A nanobody against a DUF1659 protein

A phenylalanine sits on a helix of our target, a DUF1659 domain-containing protein from Lapidilactobacillus. The site around it takes in that helix, nearby strands and adjoining loops. Nothing here has been tested at the bench: the structures and all effects on binding are model predictions.

The target sequence is: MEKKWESTSLAYTLMGDSYPEGKKIRKFSNAAESPTEEQLGRFGDAIAKLGLGDTAMMVELTTKKRMAL

The starting nanobody is: EVQLVESGGGLVQPGGSLRLSCAASGRIGSDYAFGWFRQAPGKGRELVASIMGIFGAIYYPDSVEGRFTISRDNAKRMVYLQMNSLRAEDTAVYYCAAALVRGDSEGERYWGQGTQVTVSS

This is the structural model for those sequences.
């Protein structure tokens, strides 16, 4: 029996002087099943730029799969 | 370069709905993010929705989750913000924004001109 992908979510840690503790976590839903490292990095750059010059320092992937019995 | 033009703002009563539209033009790379920001009088700009370009991952802050929905139509180069169950605290100028990475882009971020949303009894 095979596990079937259902969803992937991303949690980016953004660093910036404007944040209370120098960082903020933004969680994104509905990501692609298997983002590449390059995609994660470049979208981290885009998200940071959208957030007024922050830096994306880390991303955590959470993947949910289901299997019918 | 990218140009963004918002539309769809207006006056609405509490509990009402509005849909904002953002038309994007110009050259858009494959690695981009779109967002909706709002700015109420006397406050800073606040990100209320963001959608990644190529695979569509979506972010909302807690203040609007469950009430606002960001979406896009790549064929029409449109980004939308559906706003439901509006409250007086949602009153603000709403801006569409994009952050694009292409070549040696220096972190260009683009804004629209803004559209006013007023939620009032």
């Amino acid at each position: 029996m095979e596990k079937k992908w259902e969803s992937t979510s991303l949690a980016y840690t953004l660093m910036g002087d404007s944040y209370p503790e120098g960082k903020k976590i933004r969680k994104f839903s509905n990501a692609a099943e298997s983002p590449t490292e390059e995609q994660l990095g470049r979208f981290g750059d885009a998200i940071a730029k959208l957030g007024l010059g922050d830096t994306a320092m880390m991303v955590e992937l959470t993947t949910k799969k289901r299997m019918a019995l | 370069e990218v140009q963004l033009v918002e539309s769809g703002g207006g006056l609405v009563q509490p509990g009402g709905s509005l849909r904002l539209s953002c038309a994007a033009s110009g050259r858009i790379g494959s690695d981009y993010a779109f967002g909706w920001f709002r700015q109420a009088p006397g406050k800073g700009r606040e990100l209320v929705a963001s959608i990644m370009g190529i695979f569509g991952a979506i972010y909302y802050p807690d203040s609007v989750e469950g009430r606002f929905t960001i979406s896009r139509d790549n064929a029409k180069r449109m980004v939308y913000l559906q706003m439901n169950s509006l409250r007086a605290e949602d009153t603000a100028v709403y801006y569409c924004a994009a952050a694009l990475v292409r070549g040696d882009s220096e972190g260009e971020r683009y804004w629209g001109q803004g559209t006013q949303v007023t939620v009032s009894s």

Numbering runs sequentially along each chain, without an antibody scheme. The binder's CDR2 reaches the target's F28, F43 and I47 and runs beside the strand at S29, while CDR1 and CDR3 meet the helix between R42 and L50. Every change is made in the binder, and each mutant is compared with the working design, the best so far.

We begin in CDR2 with M52L+G56D. The binder's M52 rests against the target's F28, F43 and I47, and its G56 grazes S29 and N30. What happens to binding? It is predicted to go up, and this mutant becomes the working design. The leucine keeps the methionine's partners, D56 makes a backbone hydrogen bond to the target's N30, and the binder's F37 gains contact with the target's L52. A less flexible hydrophobic side chain and an added hydrogen bond could each help, but we cannot divide the credit.

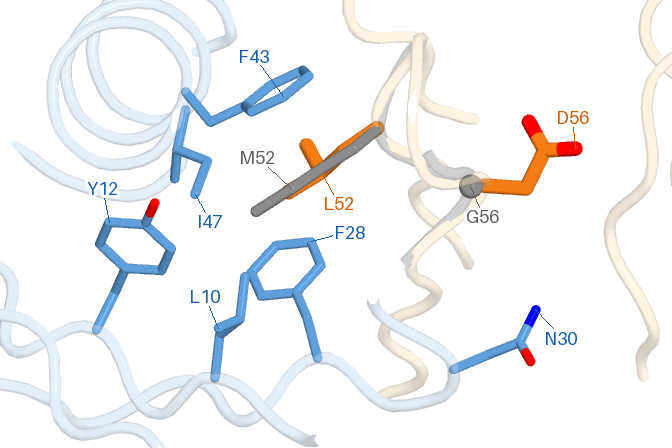
M52L+G56D near the target's F28, N30, F43 and I47, with old side chains gray, new ones orange and target residues blue. Dashes in these pictures mark polar contacts in a single prediction; a bond that most other predictions lack is treated as absent in the text.

A57V enlarges a CDR2 alanine that lies against the target's A31. Does the mutant retain, exceed or fall short of the working design's binding? It is predicted to fall far short. The model finds no reliable way to dock it. Perhaps there is no room for a branched side chain so close to the target's loop.

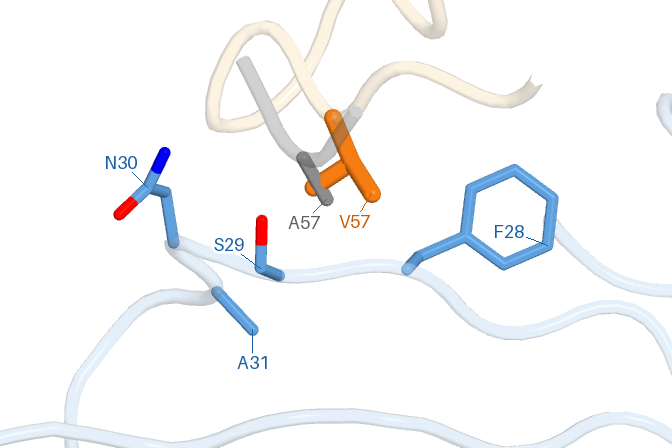
A57V beside the target's F28, S29, N30 and A31.

G53I adds a side chain in CDR2 where glycine only brushes the target's F43. Where does this mutant land? Above the working design in predicted binding, so we carry it forward. The isoleucine itself still only skims F43, which gains contact with the binder's D31 and loses it with I54. The contacts do not explain the gain well, though the loop may settle differently.

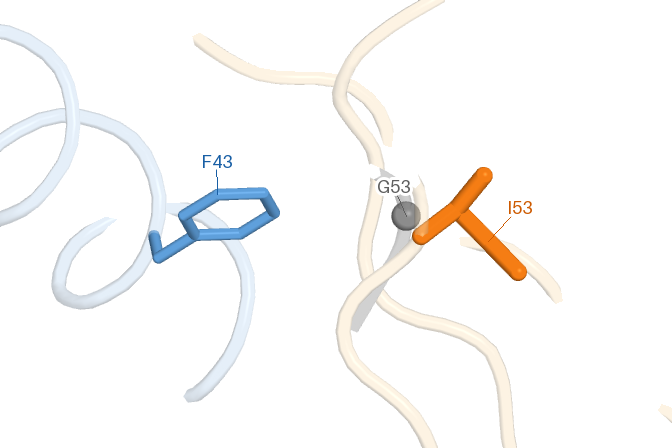
G53I near the target's F43.

V101I lengthens a CDR3 valine that leans on the target's R42. What is it likely to do to binding? Likely nothing, and we leave it behind. The isoleucine meets the target's A46 instead, and the binder's Y59 picks up the target's K27. This looks like an even exchange of contacts.

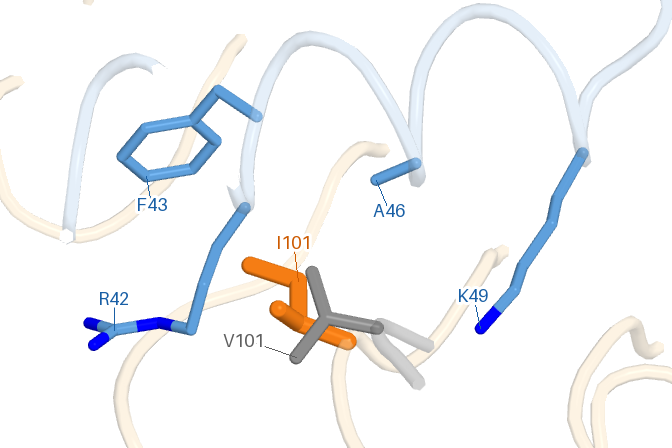
V101I with the target's R42, F43, A46 and K49.

D31G removes a CDR1 aspartate that forms a salt bridge with the target's R42 and touches F43. Is that an upgrade or a downgrade? Neither: the model predicts a sideways move, and the working design stands. Glycine hardly reaches the helix, and the binder's F55 loses the target's Q39. The salt bridge seems to be worth little, as is common when water can compete for the charges.

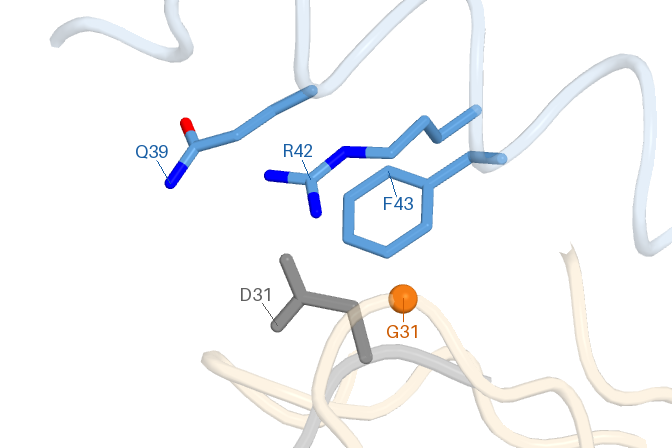
D31G beside the target's Q39, R42 and F43.

L52A shortens the binder's leucine that nestles among the target's F28, F43 and I47. Does the mutant gain or lose affinity? It is predicted to lose a great deal. No dependable complex emerges. A lone methyl group probably leaves this hydrophobic hollow unfilled.

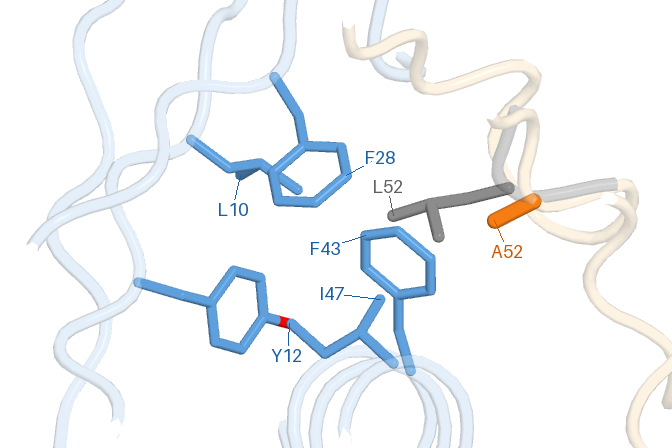
L52A among the target's L10, Y12, F28, F43 and I47.

Now take G35Y+I58M. The binder's G35, in CDR1, has only a glancing contact with the target's L50, while I58, in CDR2, hydrogen-bonds through its backbone to the target's S29. What happens to binding? It likely drops steeply. The model cannot place this mutant with confidence. A tyrosine could crowd the space a glycine leaves, but the methionine may also be responsible.

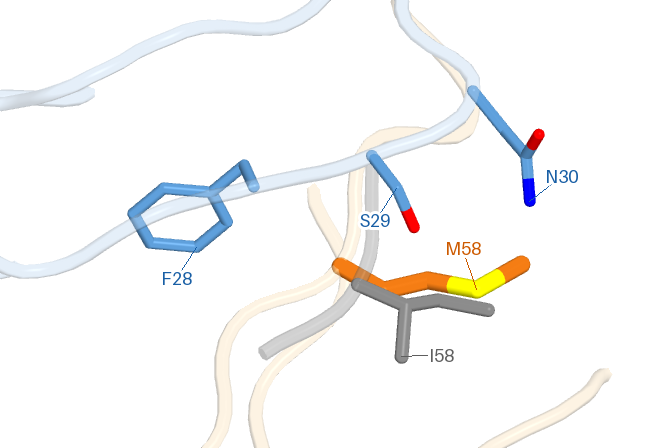
The I58M change of G35Y+I58M, beside the target's F28, S29 and N30.

D31N swaps the aspartate that engages the target's R42 and F43 for an uncharged residue of similar shape. Is binding retained, exceeded or reduced? It is predicted to be retained, and we keep the aspartate. Asparagine gives up the salt bridge and just grazes F43, while the binder's G107 gains a backbone hydrogen bond to the target's K49. Again the charge appears dispensable.

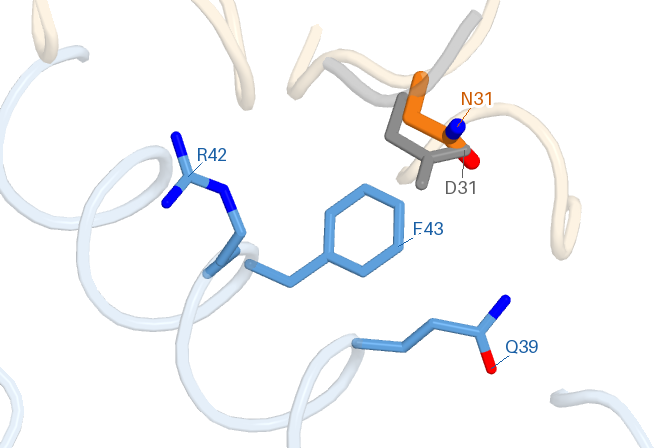
D31N beside the target's Q39, R42 and F43.

L52V puts a shorter hydrophobic residue in place of the binder's leucine against the target's F28, F43 and I47. Where does it land? Far below the working design in predicted binding. No convincing docked arrangement is found. Hydrophobicity alone seems insufficient: methionine and leucine have a reach that valine and alanine lack.

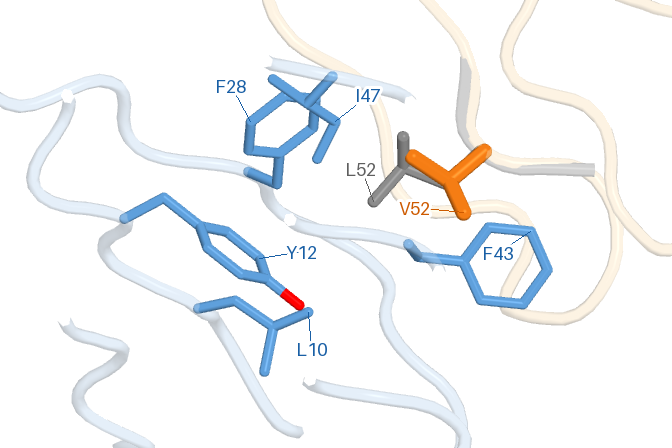
L52V among the target's L10, Y12, F28, F43 and I47.

F34L+A57E changes a CDR1 phenylalanine that scarcely meets the target's L50 and the CDR2 alanine against the target's A31. What is the pair likely to do to binding? Likely diminish it greatly. The model settles on no trustworthy complex. Glutamate, like valine, may be too large for position 57, but F34L could also disturb the nanobody's core, so the cause stays open.

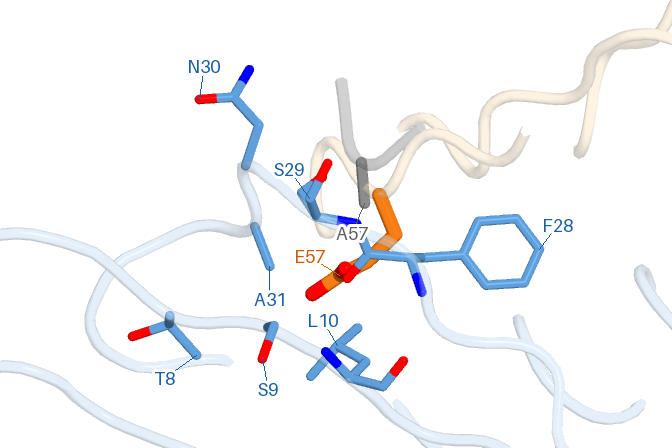
The A57E change of F34L+A57E, with the mutant laid onto the earlier design's pose, near the target's L10, F28, S29, N30 and A31.

L52K replaces the binder's leucine, lodged against the target's F28, F43 and I47, with a long, charged side chain. Upgrade or downgrade? A large downgrade, by prediction. This mutant has no credible binding position either. Lysine has the reach, but it would presumably have to bury its charge among nonpolar residues.

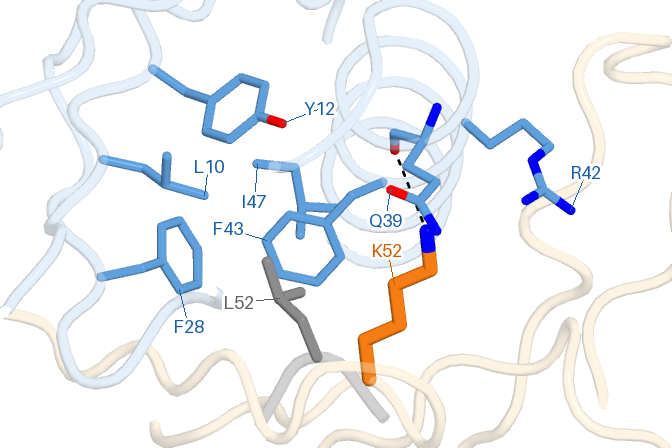
L52K with the target's L10, Y12, F28, R42, F43 and I47.

R109L alters a CDR3 arginine that lies along the target's K49 and L50 and hydrogen-bonds to their backbone. Is affinity gained or lost? The model predicts a heavy loss. Leucine makes no such bonds and only brushes the target's K49, L50 and L52. The binder's W111 replaces its L47 against the target's L52, and D31 leaves the target's F43. The end of a helix exposes backbone carbonyls, which arginine can probably cap and leucine cannot.

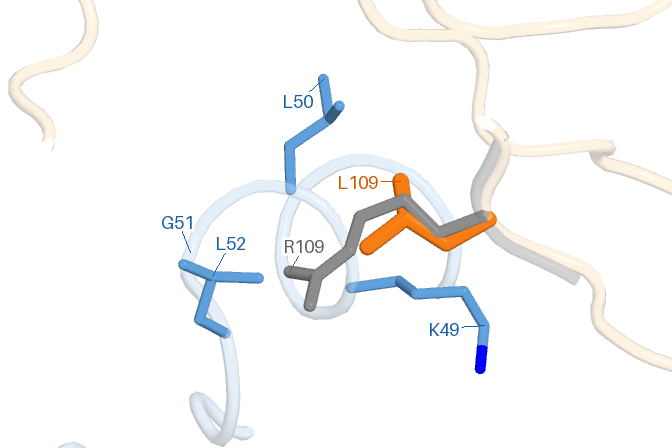
R109L beside the target's K49, L50, G51 and L52.

I58D puts a charge on the CDR2 residue whose backbone pairs with the target's S29. What happens to binding? It likely goes down. The backbone pairing survives, but another hydrogen bond to S29 goes, as does the one from the binder's D56 to the target's N30. Contacts also shift around the binder's I54, F55 and R109. Aspartate favors strand geometry less than isoleucine does, which may loosen this stretch.

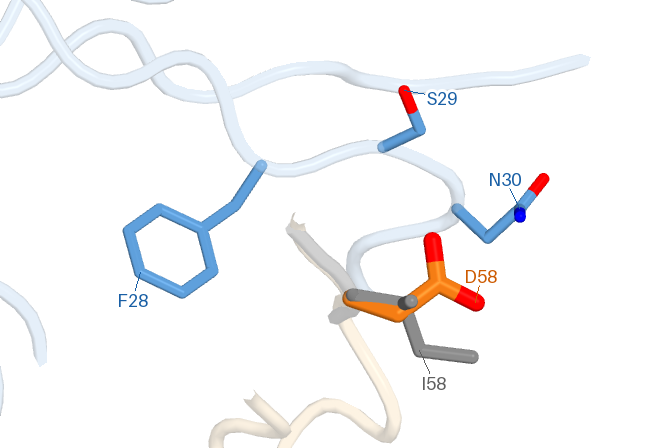
I58D beside the target's F28, S29 and N30.

A33I enlarges a CDR1 alanine that sits against the target's A46 and L50. Does the mutant match, exceed or fall short of the working design? Its predicted binding falls short. The isoleucine keeps those partners and reaches the target's I47, but the binder's L52 loses I47, its D31 loses F43 and its S50 loses F28. The added bulk seems to prop the surfaces apart.

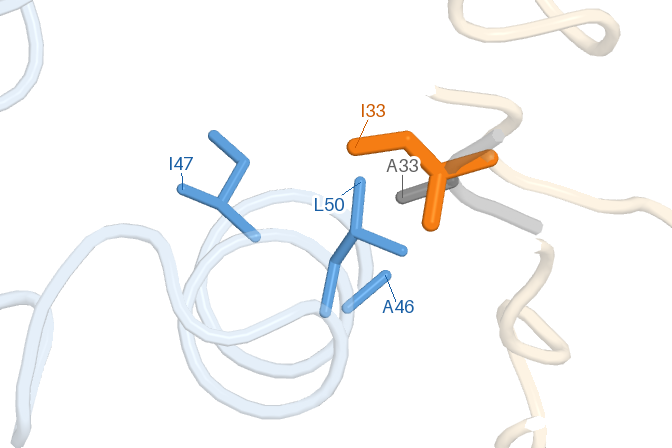
A33I against the target's A46, I47 and L50.

V101I+R109L combines changes in CDR3, where the valine touches the target's R42 and the arginine holds K49 and L50. Where does the combination land? Far below the working design, the model predicts. I101 spreads over the target's R42, F43 and A46, but L109 makes no hydrogen bonds, and the binder's F37 and L47 both lose the target's L52. Since V101I alone is neutral and R109L alone is very costly, the missing arginine is the likely cause.

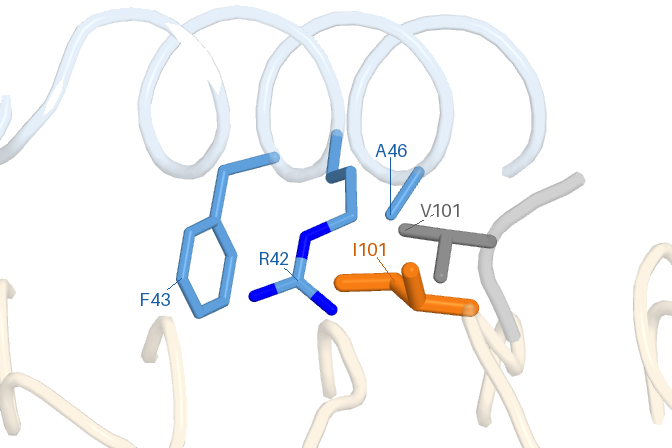
The V101I change of V101I+R109L, beside the target's R42, F43 and A46.

D31P+Y32L changes neighbors in CDR1: the aspartate that meets the target's R42 and F43, and a tyrosine that skims F43. What is this likely to do to binding? Likely very little, so it is not carried forward. Proline has no lasting contact with the target, while L32 leans on R42. The binder's I54 regains F43, but its A33 loses A46 and its F55 loses Q39. Gains and losses may cancel, and the salt bridge once more looks optional.

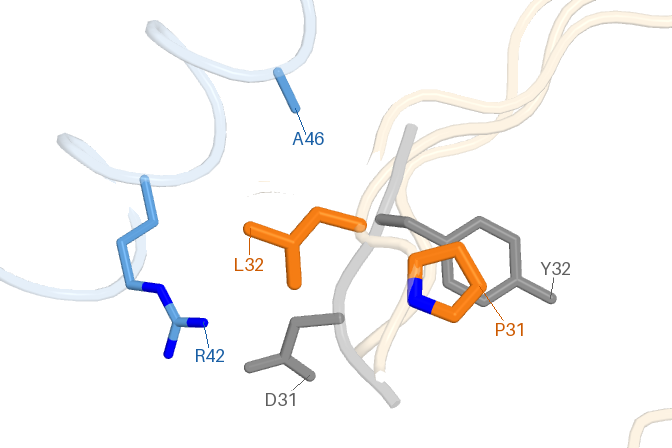
D31P+Y32L near the target's R42 and A46, with the old binder laid onto the new pose.

F55I shrinks a CDR2 phenylalanine that spans the target's L10, A32, P35, Q39 and F43. Is it an upgrade or a downgrade? A large predicted upgrade, and it becomes the working design. Isoleucine keeps A32 and F43 and adds a backbone-to-backbone hydrogen bond with A32, although the binder's S50 loses the target's F28. The smaller side chain may let the loop come close enough to form that bond, which would outweigh the ring's broader contact.

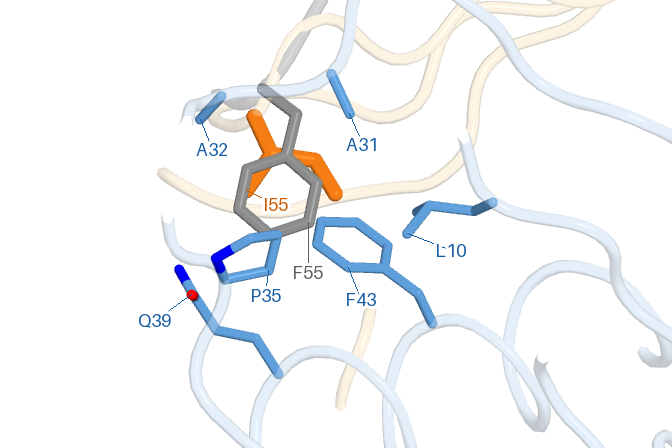
F55I among the target's L10, A31, A32, P35, Q39 and F43.

The best design overall is therefore M52L+G53I+F55I+G56D. It is predicted to bind far better than the starting nanobody, and its interface is modelled with confidence.

Its sequence is: EVQLVESGGGLVQPGGSLRLSCAASGRIGSDYAFGWFRQAPGKGRELVASILIIIDAIYYPDSVEGRFTISRDNAKRMVYLQMNSLRAEDTAVYYCAAALVRGDSEGERYWGQGTQVTVSS

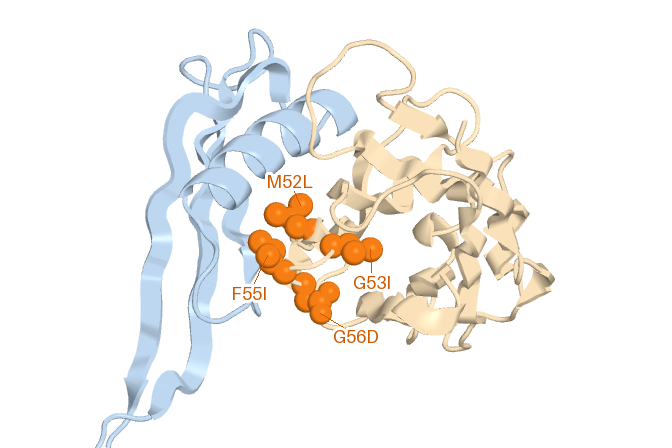
The whole final complex, with the target pale blue, the binder pale orange and the side chains that differ from the start as orange spheres.

So what does this target want from a binder? The predictions favor a nonpolar side chain with leucine's reach at binder position 52, filling the hollow formed by the target's F28, F43 and I47. They favor a CDR2 that pairs closely with the target's backbone, with I55 bonded to A32, D56 to N30 and I58 to S29, together with isoleucine at 53. At the end of the target's helix, they favor arginine at binder position 109, hydrogen-bonding to the backbone at K49. The binder's Y59 on the target's R26 and F28, F37 on L50 and L52, and A99 on the helix complete the modelled interface, though none is varied here.

Binder positions 33 and 57 appear best kept as small as alanine, whereas 31 tolerates losing its charge and 101 accepts valine or isoleucine. The predictions argue against a short or charged residue at 52, phenylalanine in place of isoleucine at 55, aspartate at 58 and leucine at 109.